# Reading a nanobody interface on an Lrp/AsnC regulator

The surface covered by this binder joins the face of a helix, a short loop and the edge of a β-sheet. It belongs to the target, an archaeal transcriptional regulator of the Lrp/AsnC family. The binder is a nanobody of 123 residues.

Target sequence: MVIGFILISTAPAKEHDVFKSLMNVPEIVELHPLFGEYDLIAKIEARDFNTMGQIVVEKVRSIPGVIDTKTLTGIKFT

Starting nanobody: QVQLVESGGGLVQAGGSLRLSCAASESIFSFFSMGWFRQAPGPEREFVATIIIEYDYTYYRNSVKGRFTISRDNAKNTVYLQMNNMKPEDTAVYYCAANREGFSKRAEDYDYWGQGTQVTVSS

Structure prediction before any mutation:
Amino acid sequence: MVIGFILISTAPAKEHDVFKSLMNVPEIVELHPLFGEYDLIAKIEARDFNTMGQIVVEKVRSIPGVIDTKTLTGIKFT
Amino acid sequence: QVQLVESGGGLVQAGGSLRLSCAASESIFSFFSMGWFRQAPGPEREFVATIIIEYDYTYYRNSVKGRFTISRDNAKNTVYLQMNNMKPEDTAVYYCAANREGFSKRAEDYDYWGQGTQVTVSS
Repeated sequence: MVIGFILISTAPAKEHDVFKSLMNVPEIVELHPLFGEYDLIAKIEARDFNTMGQIVVEKVRSIPGVIDTKTLTGIKFT
Repeated sequence: QVQLVESGGGLVQAGGSLRLSCAASESIFSFFSMGWFRQAPGPEREFVATIIIEYDYTYYRNSVKGRFTISRDNAKNTVYLQMNNMKPEDTAVYYCAANREGFSKRAEDYDYWGQGTQVTVSS
């Protein structure tokens, strides 16, 4: 199990449609609207980093209204 | 202090219905989302349903889709869970929860909780 955070930019007037679509992505466990350069941040849980990349491409970037994404992967401090 | 008060729990036969209520001590529009979790014997509260208060968007655990409906009554500062076609596996303590900042499927992300109401489904 790995975690990632995806910053998401949406097309004008598409913020709500994208939000609603992202709610239904099983691997997305948190979703927050943002103020600033990006419109949304999503927390993703996936079995490994390769699967996370597939989720971003196939289930996030494919949503009508998603303009851009930036993926930040979690690390553990020891 | 924010208070969430659940009501409507009880005993119901399999196939029956119950409606849970969660009354908030302030306007529900102060929250981004509100939802229901449940805890059967075991360590974790299981996600059931959530509603995005301003937009009326809903999301459900797969095992309850088509049977449970979350809704809100803005005038009463209350969120409801209508539970239909209930099954013994729905037996749990049901908790209302609220989040000011976003949508989450995880209990640890909710800041406000009710006391819980027992729901028991008999055969």

All structures and binding changes here come from a computer model assessing predicted interfaces, and none is measured. Numbering runs sequentially along each chain, without an antibody scheme.

The target's helix presents His16, Phe19, Lys20, Met23 and Asn24, largely to the binder's CDR2 loop. The target's strand from Val29 to Pro33 meets CDR3, with CDR1 at one end. Each design is compared with the reference, meaning the best design so far, which is initially the starting nanobody.

## The strand edge and the helix face

The first design changes binder Glu101 to Gly, Lys105 to Met and Asp109 to Tyr, all in CDR3. The backbone of Glu101 hydrogen-bonds to target His32, and Asp109 lies against the similarly charged target Glu30. Lys105 bonds to the backbone of target Met23, Val25 and Ile28, and pairs its own backbone with target Val29. These changes are predicted to weaken binding greatly. The model cannot place the binder reliably, so contacts cannot apportion the blame.

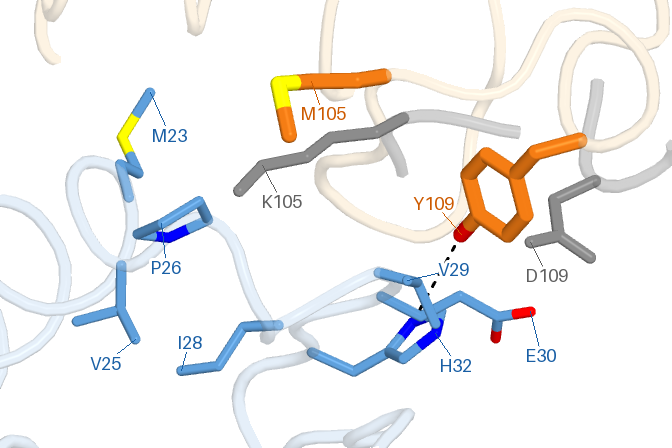
Binder Lys105 to Met and Asp109 to Tyr near target Met23, Ile28, Val29 and Glu30, with old side chains gray, new ones orange and target residues blue. Throughout, dashed lines are the polar contacts of just the one model drawn; the text goes by what most predictions agree on, which may be fewer bonds.

Binder Tyr57, in CDR2, rests against target His16, Lys20 and Met23. With Tyr57 to Lys, predicted affinity falls far below the reference. No dependable binding geometry emerges, but a positive charge beside target Lys20 is plausibly repelled.

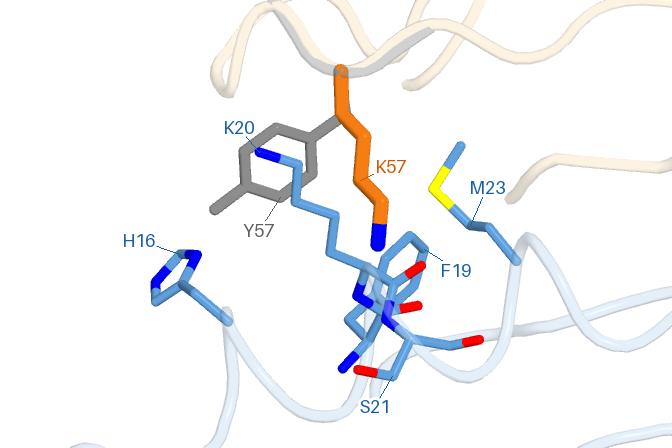
Binder Tyr57 to Lys, laid onto the reference pose, near target His16, Lys20 and Met23.

Nearby, binder Tyr59 covers target Met23 and Asn24. Relative to the reference, Tyr59 to His makes the modelled interaction weaker. Histidine still touches Met23 and adds hydrogen bonds to its backbone and to Asn24. Exposed hydrogen bonds compete with water, so they may not repay the loss of the larger ring.

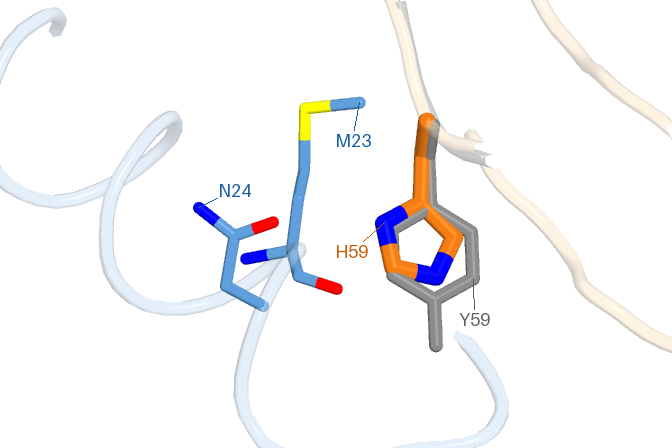
Binder Tyr59 to His beside target Met23 and Asn24.

In CDR1, binder Phe32 sits against target Phe19 and Pro33. The expectation is that Phe32 to Arg weakens binding severely. The resulting complex is too uncertain to read, though a charged group is probably a poor partner for these nonpolar rings.

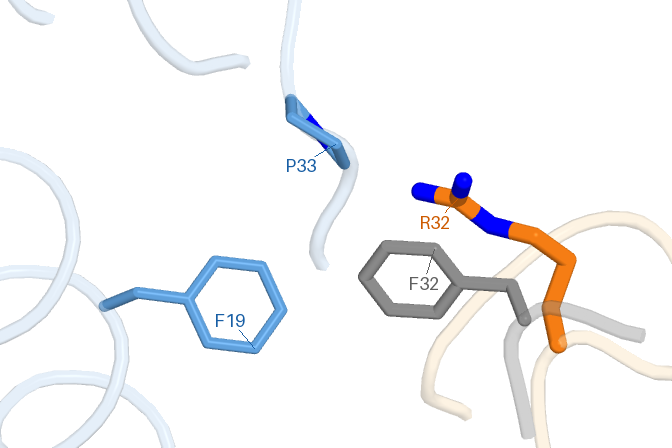
Binder Phe32 to Arg beside target Phe19 and Pro33.

The next design changes binder Tyr55 to Glu, Ser104 to Leu and Lys105 to Pro. Tyr55 touches target His16, Ser104 hydrogen-bonds to the backbone of target Val29, and Lys105 holds the target's loop and strand. Together the changes sharply weaken predicted binding, and the binder finds no settled position. Proline lacks the backbone NH used in strand pairing, which makes it a suspect, but its effect is not isolated.

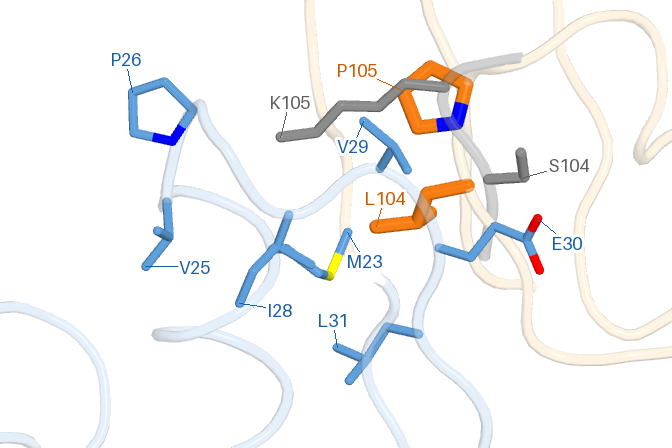
Binder Lys105 to Pro and Ser104 to Leu, laid onto the reference pose, near target Ile28, Val29 and Glu30.

## Where the helix meets the loop

Binder Tyr59 to Asn removes the ring lying over target Met23 and Asn24. Computed affinity is much lower than for the reference. Asparagine hydrogen-bonds to the Met23 backbone and to Asn24, as histidine does, but offers no packing, and binder Lys105 loses its bond to Met23. Covering this patch seems to matter more than bonding to it.

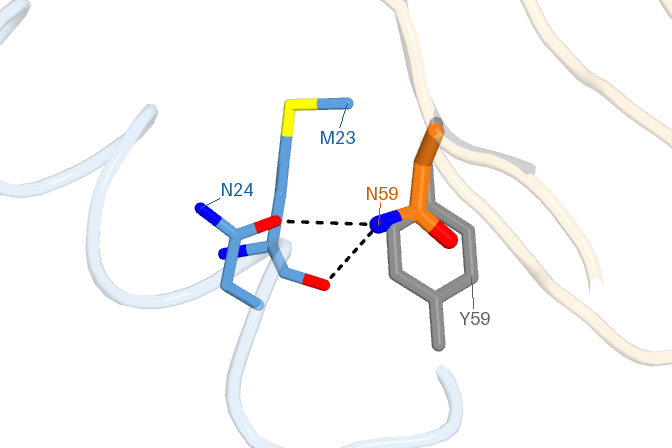
Binder Tyr59 to Asn beside target Met23 and Asn24.

Another design combines binder Tyr57 to Gln, Tyr59 to Phe and Lys105 to Tyr. All the original residues contact target Met23, the tyrosines by packing and the lysine by a hydrogen bond. Relative to the reference, the predicted interaction is far weaker. Without a trustworthy structure or separate tests, this says little about the conservative phenylalanine change itself.

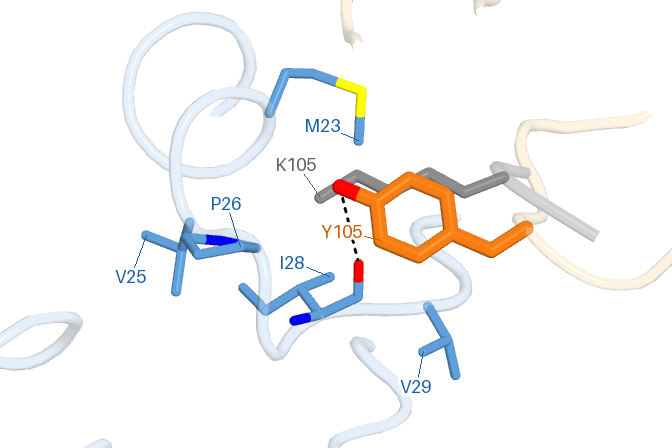
Binder Lys105 to Tyr near target Met23, Val25, Pro26, Ile28 and Val29.

Binder Tyr59 to Arg puts a long, charged side chain where the ring meets target Met23 and Asn24. It is expected to weaken binding greatly. Arginine touches Met23 and bonds to the backbone of target Met23 and Val25, while binder Lys105 loses those same bonds and gains one to target Pro26. Binder Tyr57 also gains helix contacts, but binder Phe103 loses target Phe19. Arginine may be competing with Lys105 for the same backbone oxygens.

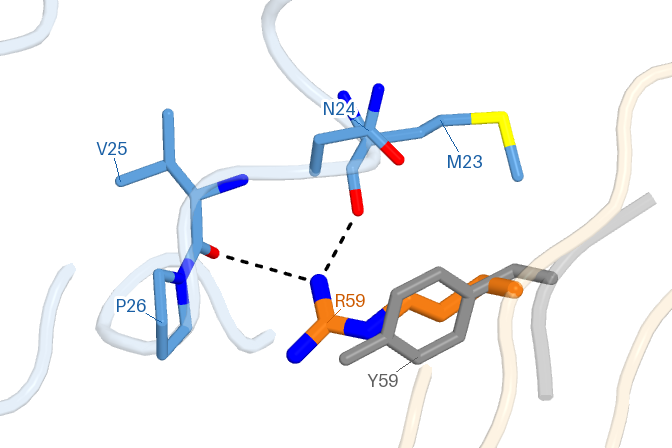
Binder Tyr59 to Arg near target Met23, Asn24, Val25 and Pro26.

Next come binder Tyr57 to Trp, Tyr59 to Leu and Ser104 to Thr, altering both rings over target Met23 and the hydroxyl bonded to target Val29. The combination substantially weakens predicted binding. Yet each new residue keeps its predecessor's partners, and Trp57 adds target Phe19. Elsewhere, binder Glu101 loses its bond to target His32 and binder Asp109 stops pressing against target Glu30, so CDR3 may be seated less well.

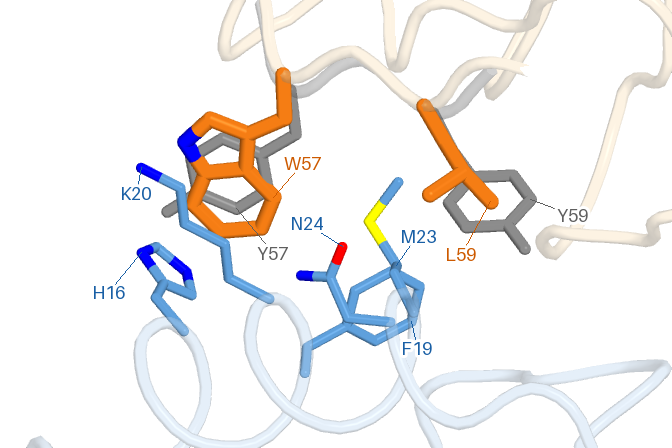
Binder Tyr57 to Trp and Tyr59 to Leu against target His16, Phe19, Lys20, Met23 and Asn24.

## Polar side chains on the helix and sheet

This design changes binder Tyr57 to Asp, Glu101 to Asp and Asp109 to Thr. Tyr57 lies on target His16, Lys20 and Met23, Glu101 bonds through its backbone to target His32, and Asp109 abuts target Glu30. Predicted affinity rises above the reference, and this design takes its place, carrying all three changes forward.

Asp57 keeps the helix contacts and adds a hydrogen bond to His16, Asp101 keeps the backbone bond, and Thr109 touches Glu30 without a like charge. Better charge matching is a likely reason, consistent with the result for lysine at 57, although no single change can take the credit.

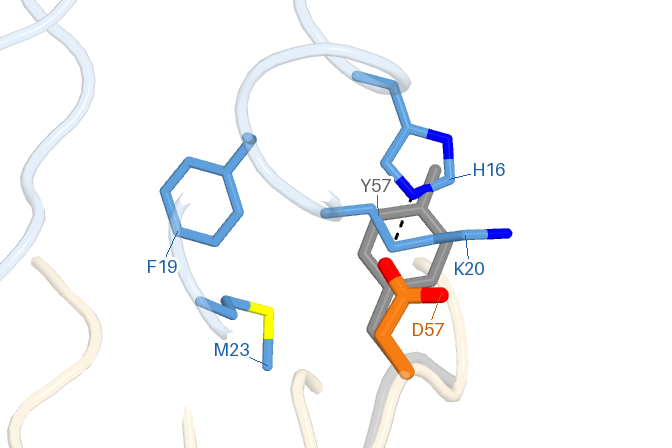
Binder Tyr57 to Asp near target His16, Phe19, Lys20 and Met23.

Binder Tyr55 leans on target His16. Relative to the new reference, Tyr55 to Gln makes the modelled interaction neither clearly stronger nor weaker. Glutamine maintains the contact and adds a hydrogen bond to His16, perhaps offsetting the lost ring. The reference keeps tyrosine.

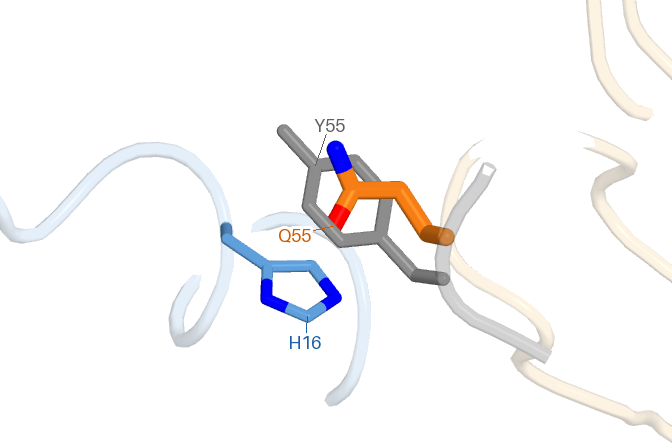
Binder Tyr55 to Gln beside target His16.

In CDR3, binder Arg106 touches target Val29 and forms a salt bridge with target Glu45. The prediction is that Arg106 to Tyr weakens binding greatly. Tyrosine reaches both partners and hydrogen-bonds to Glu45, but a neutral hydroxyl probably cannot replace the charge pair. Binder Tyr59 also loses target Asn24, and binder Lys105 loses its bond to target Met23.

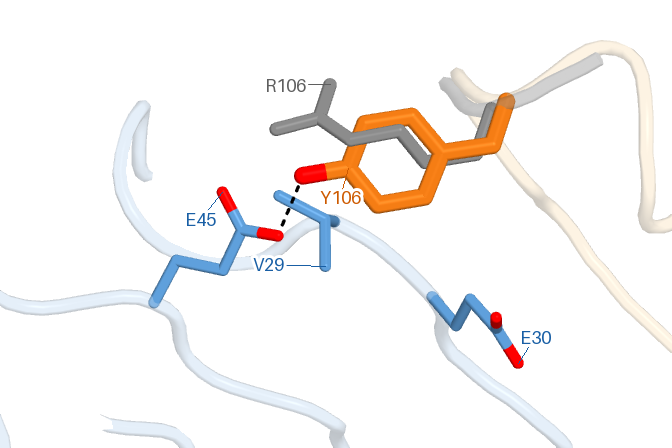
Binder Arg106 to Tyr near target Val29, Glu30 and Glu45.

## Along the target's strand and loop

Binder Phe32 to Val, Asp101 to Ser and Ser104 to Leu alter residues that contact, respectively, target Phe19 and Pro33, His32, and the Val29 backbone. These changes greatly weaken computed binding. Ser101 preserves the backbone bond, but Val32 makes no lasting contact, and Leu104 trades the Val29 bond for contact with target Glu30. Binder Tyr59, Lys105 and Thr109 also lose contacts. The missing ring and hydroxyl could both contribute.

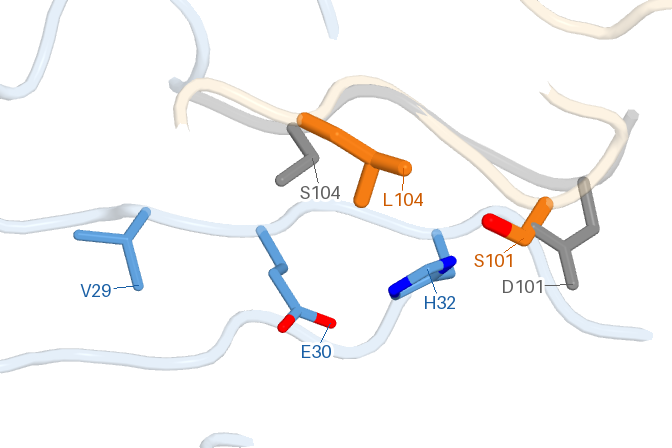
Binder Ser104 to Leu and Asp101 to Ser near target Val29, Glu30 and His32.

Binder Ser104 to Met, made alone, removes the hydroxyl bonded to the backbone of target Val29. Predicted affinity decreases relative to the reference. Methionine lies against target Glu30 and His32, while binder Thr109 loses its contact with Glu30. As with leucine, added bulk appears to cost a hydrogen bond and displace a neighbor.

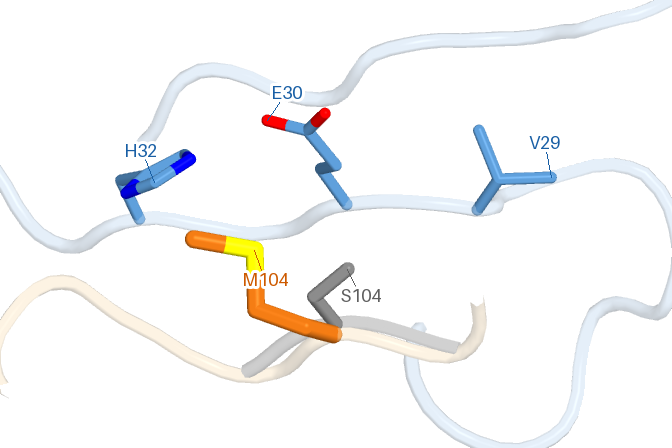
Binder Ser104 to Met near target Val29, Glu30 and His32.

The following design changes binder Tyr55 to Glu, Thr58 to Leu and Lys105 to Arg. Tyr55 contacts target His16, Thr58 only grazes target Met23, and Lys105 bonds to the backbone around the target's loop. Relative to the reference, the computed interaction is much weaker. Glu55 still touches His16, Leu58 has no stable partner, and Arg105 retains lysine's hydrogen bonds while its packing shifts from target Ile28 to Pro26 and Val29. These contacts do not explain so large a loss.

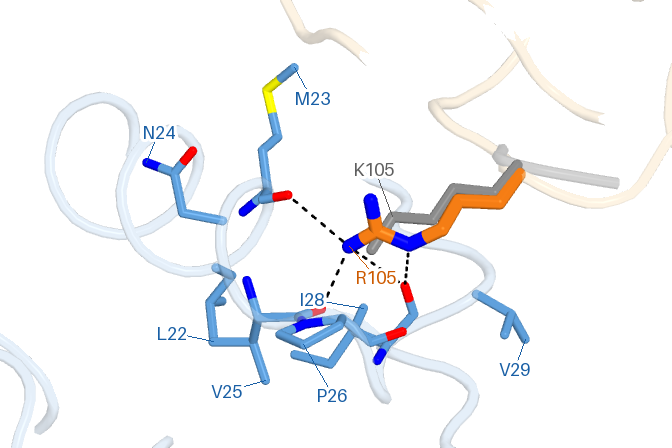
Binder Lys105 to Arg near target Met23, Val25, Pro26, Ile28 and Val29.

## Around the borders of the site

Binder Thr58, the CDR2 residue that brushes target Met23, now changes alone. The expectation is that Thr58 to Leu leaves binding about the same, and threonine stays. Leucine's contact is just as marginal. The previous loss therefore probably involves Glu55, Arg105 or an effect of the combination.

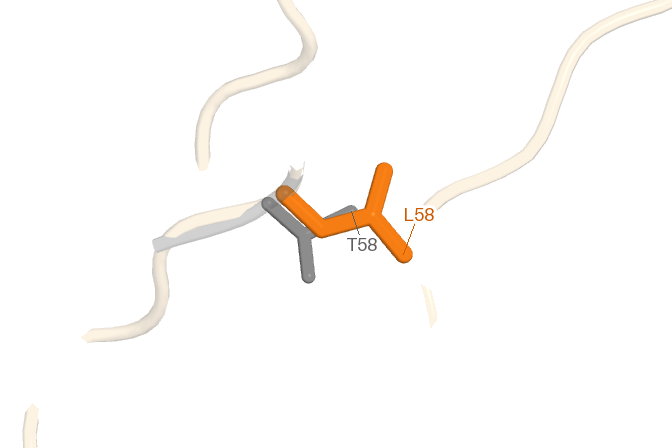
Binder Thr58 to Leu, with no target residue close enough to draw.

Binder Phe32 to Trp enlarges the ring that meets target Phe19 and Pro33. This change weakens predicted binding. Tryptophan touches the same residues, so the contacts offer no clear cause. Taken with the arginine and valine designs, it suggests a site suited to phenylalanine's size and shape.

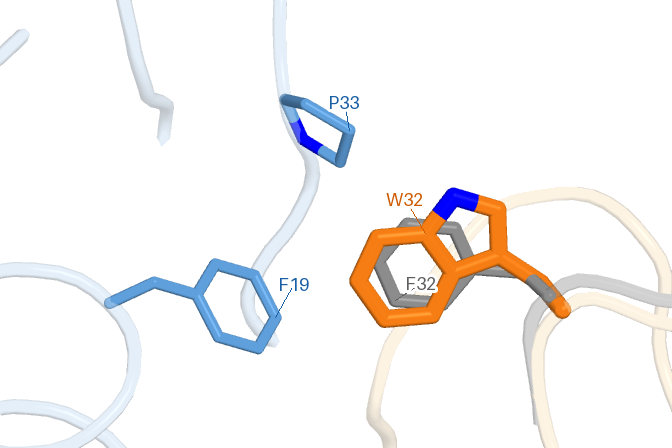
Binder Phe32 to Trp beside target Phe19 and Pro33.

Binder Asn99, in CDR3, has no persistent contact with the target. With Asn99 to Leu, predicted affinity increases over the reference, and the change is kept. Leucine has no consistent target partner either, but binder Thr109 gains a hydrogen bond to target Glu30. The benefit may be indirect, through the way CDR3 is held.

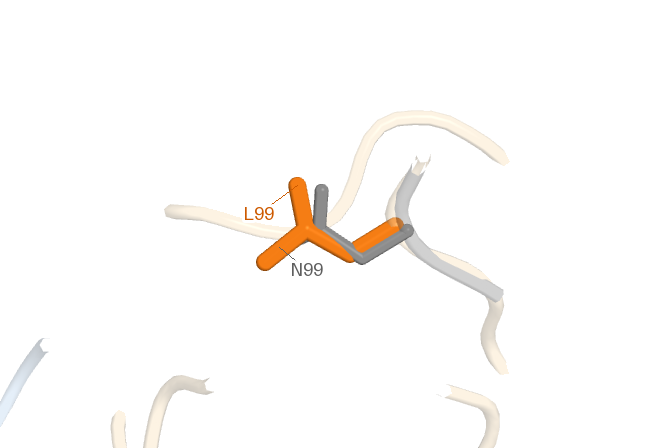
Binder Asn99 to Leu, with no target residue near enough to be shown.

## The whole interface

The best design overall carries Tyr57 to Asp, Asn99 to Leu, Glu101 to Asp and Asp109 to Thr. It is predicted to bind far better than the starting nanobody. Its interface is modelled with confidence and includes a salt bridge from binder Asp57 to target Lys20.

Final nanobody: QVQLVESGGGLVQAGGSLRLSCAASESIFSFFSMGWFRQAPGPEREFVATIIIEYDDTYYRNSVKGRFTISRDNAKNTVYLQMNNMKPEDTAVYYCAALRDGFSKRAETYDYWGQGTQVTVSS

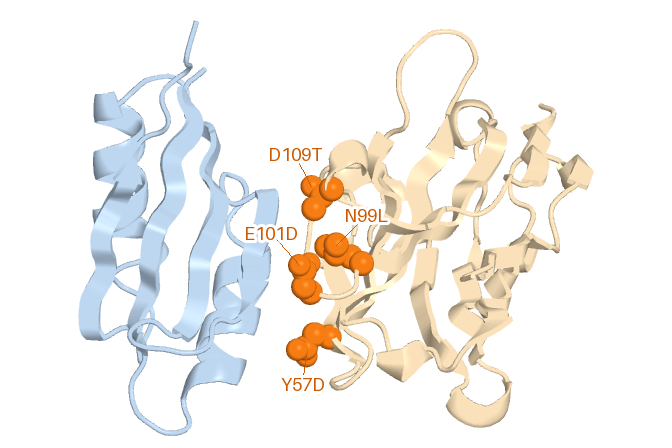
The final complex, with the target pale blue, the binder pale orange and side chains that differ from the start as orange spheres.

The predictions favor nonpolar cover over target Phe19 and Met23, with phenylalanine at binder position 32 and tyrosine at 59. Binder Ile52 and Phe103 share this patch, and Phe103 pairs its backbone with target Leu31, although neither is varied here. Along the target's loop and sheet, the favored binder residues are a small hydrogen-bonding serine at 104, a lysine at 105 to reach backbone oxygens, and a positive arginine at 106 opposite target Glu45.

The predictions also favor, as a set, an acid at binder position 57 beside target His16 and Lys20, aspartate at 101, and neutral threonine at 109 beside target Glu30. Leucine is preferred to asparagine at 99, while glutamine at 55 and leucine at 58 are tolerated. They argue against positive charges at 32, 57 or 59, bulk at 104, and giving up the tyrosine ring at 59 or the salt bridge at 106 merely to gain a hydrogen bond.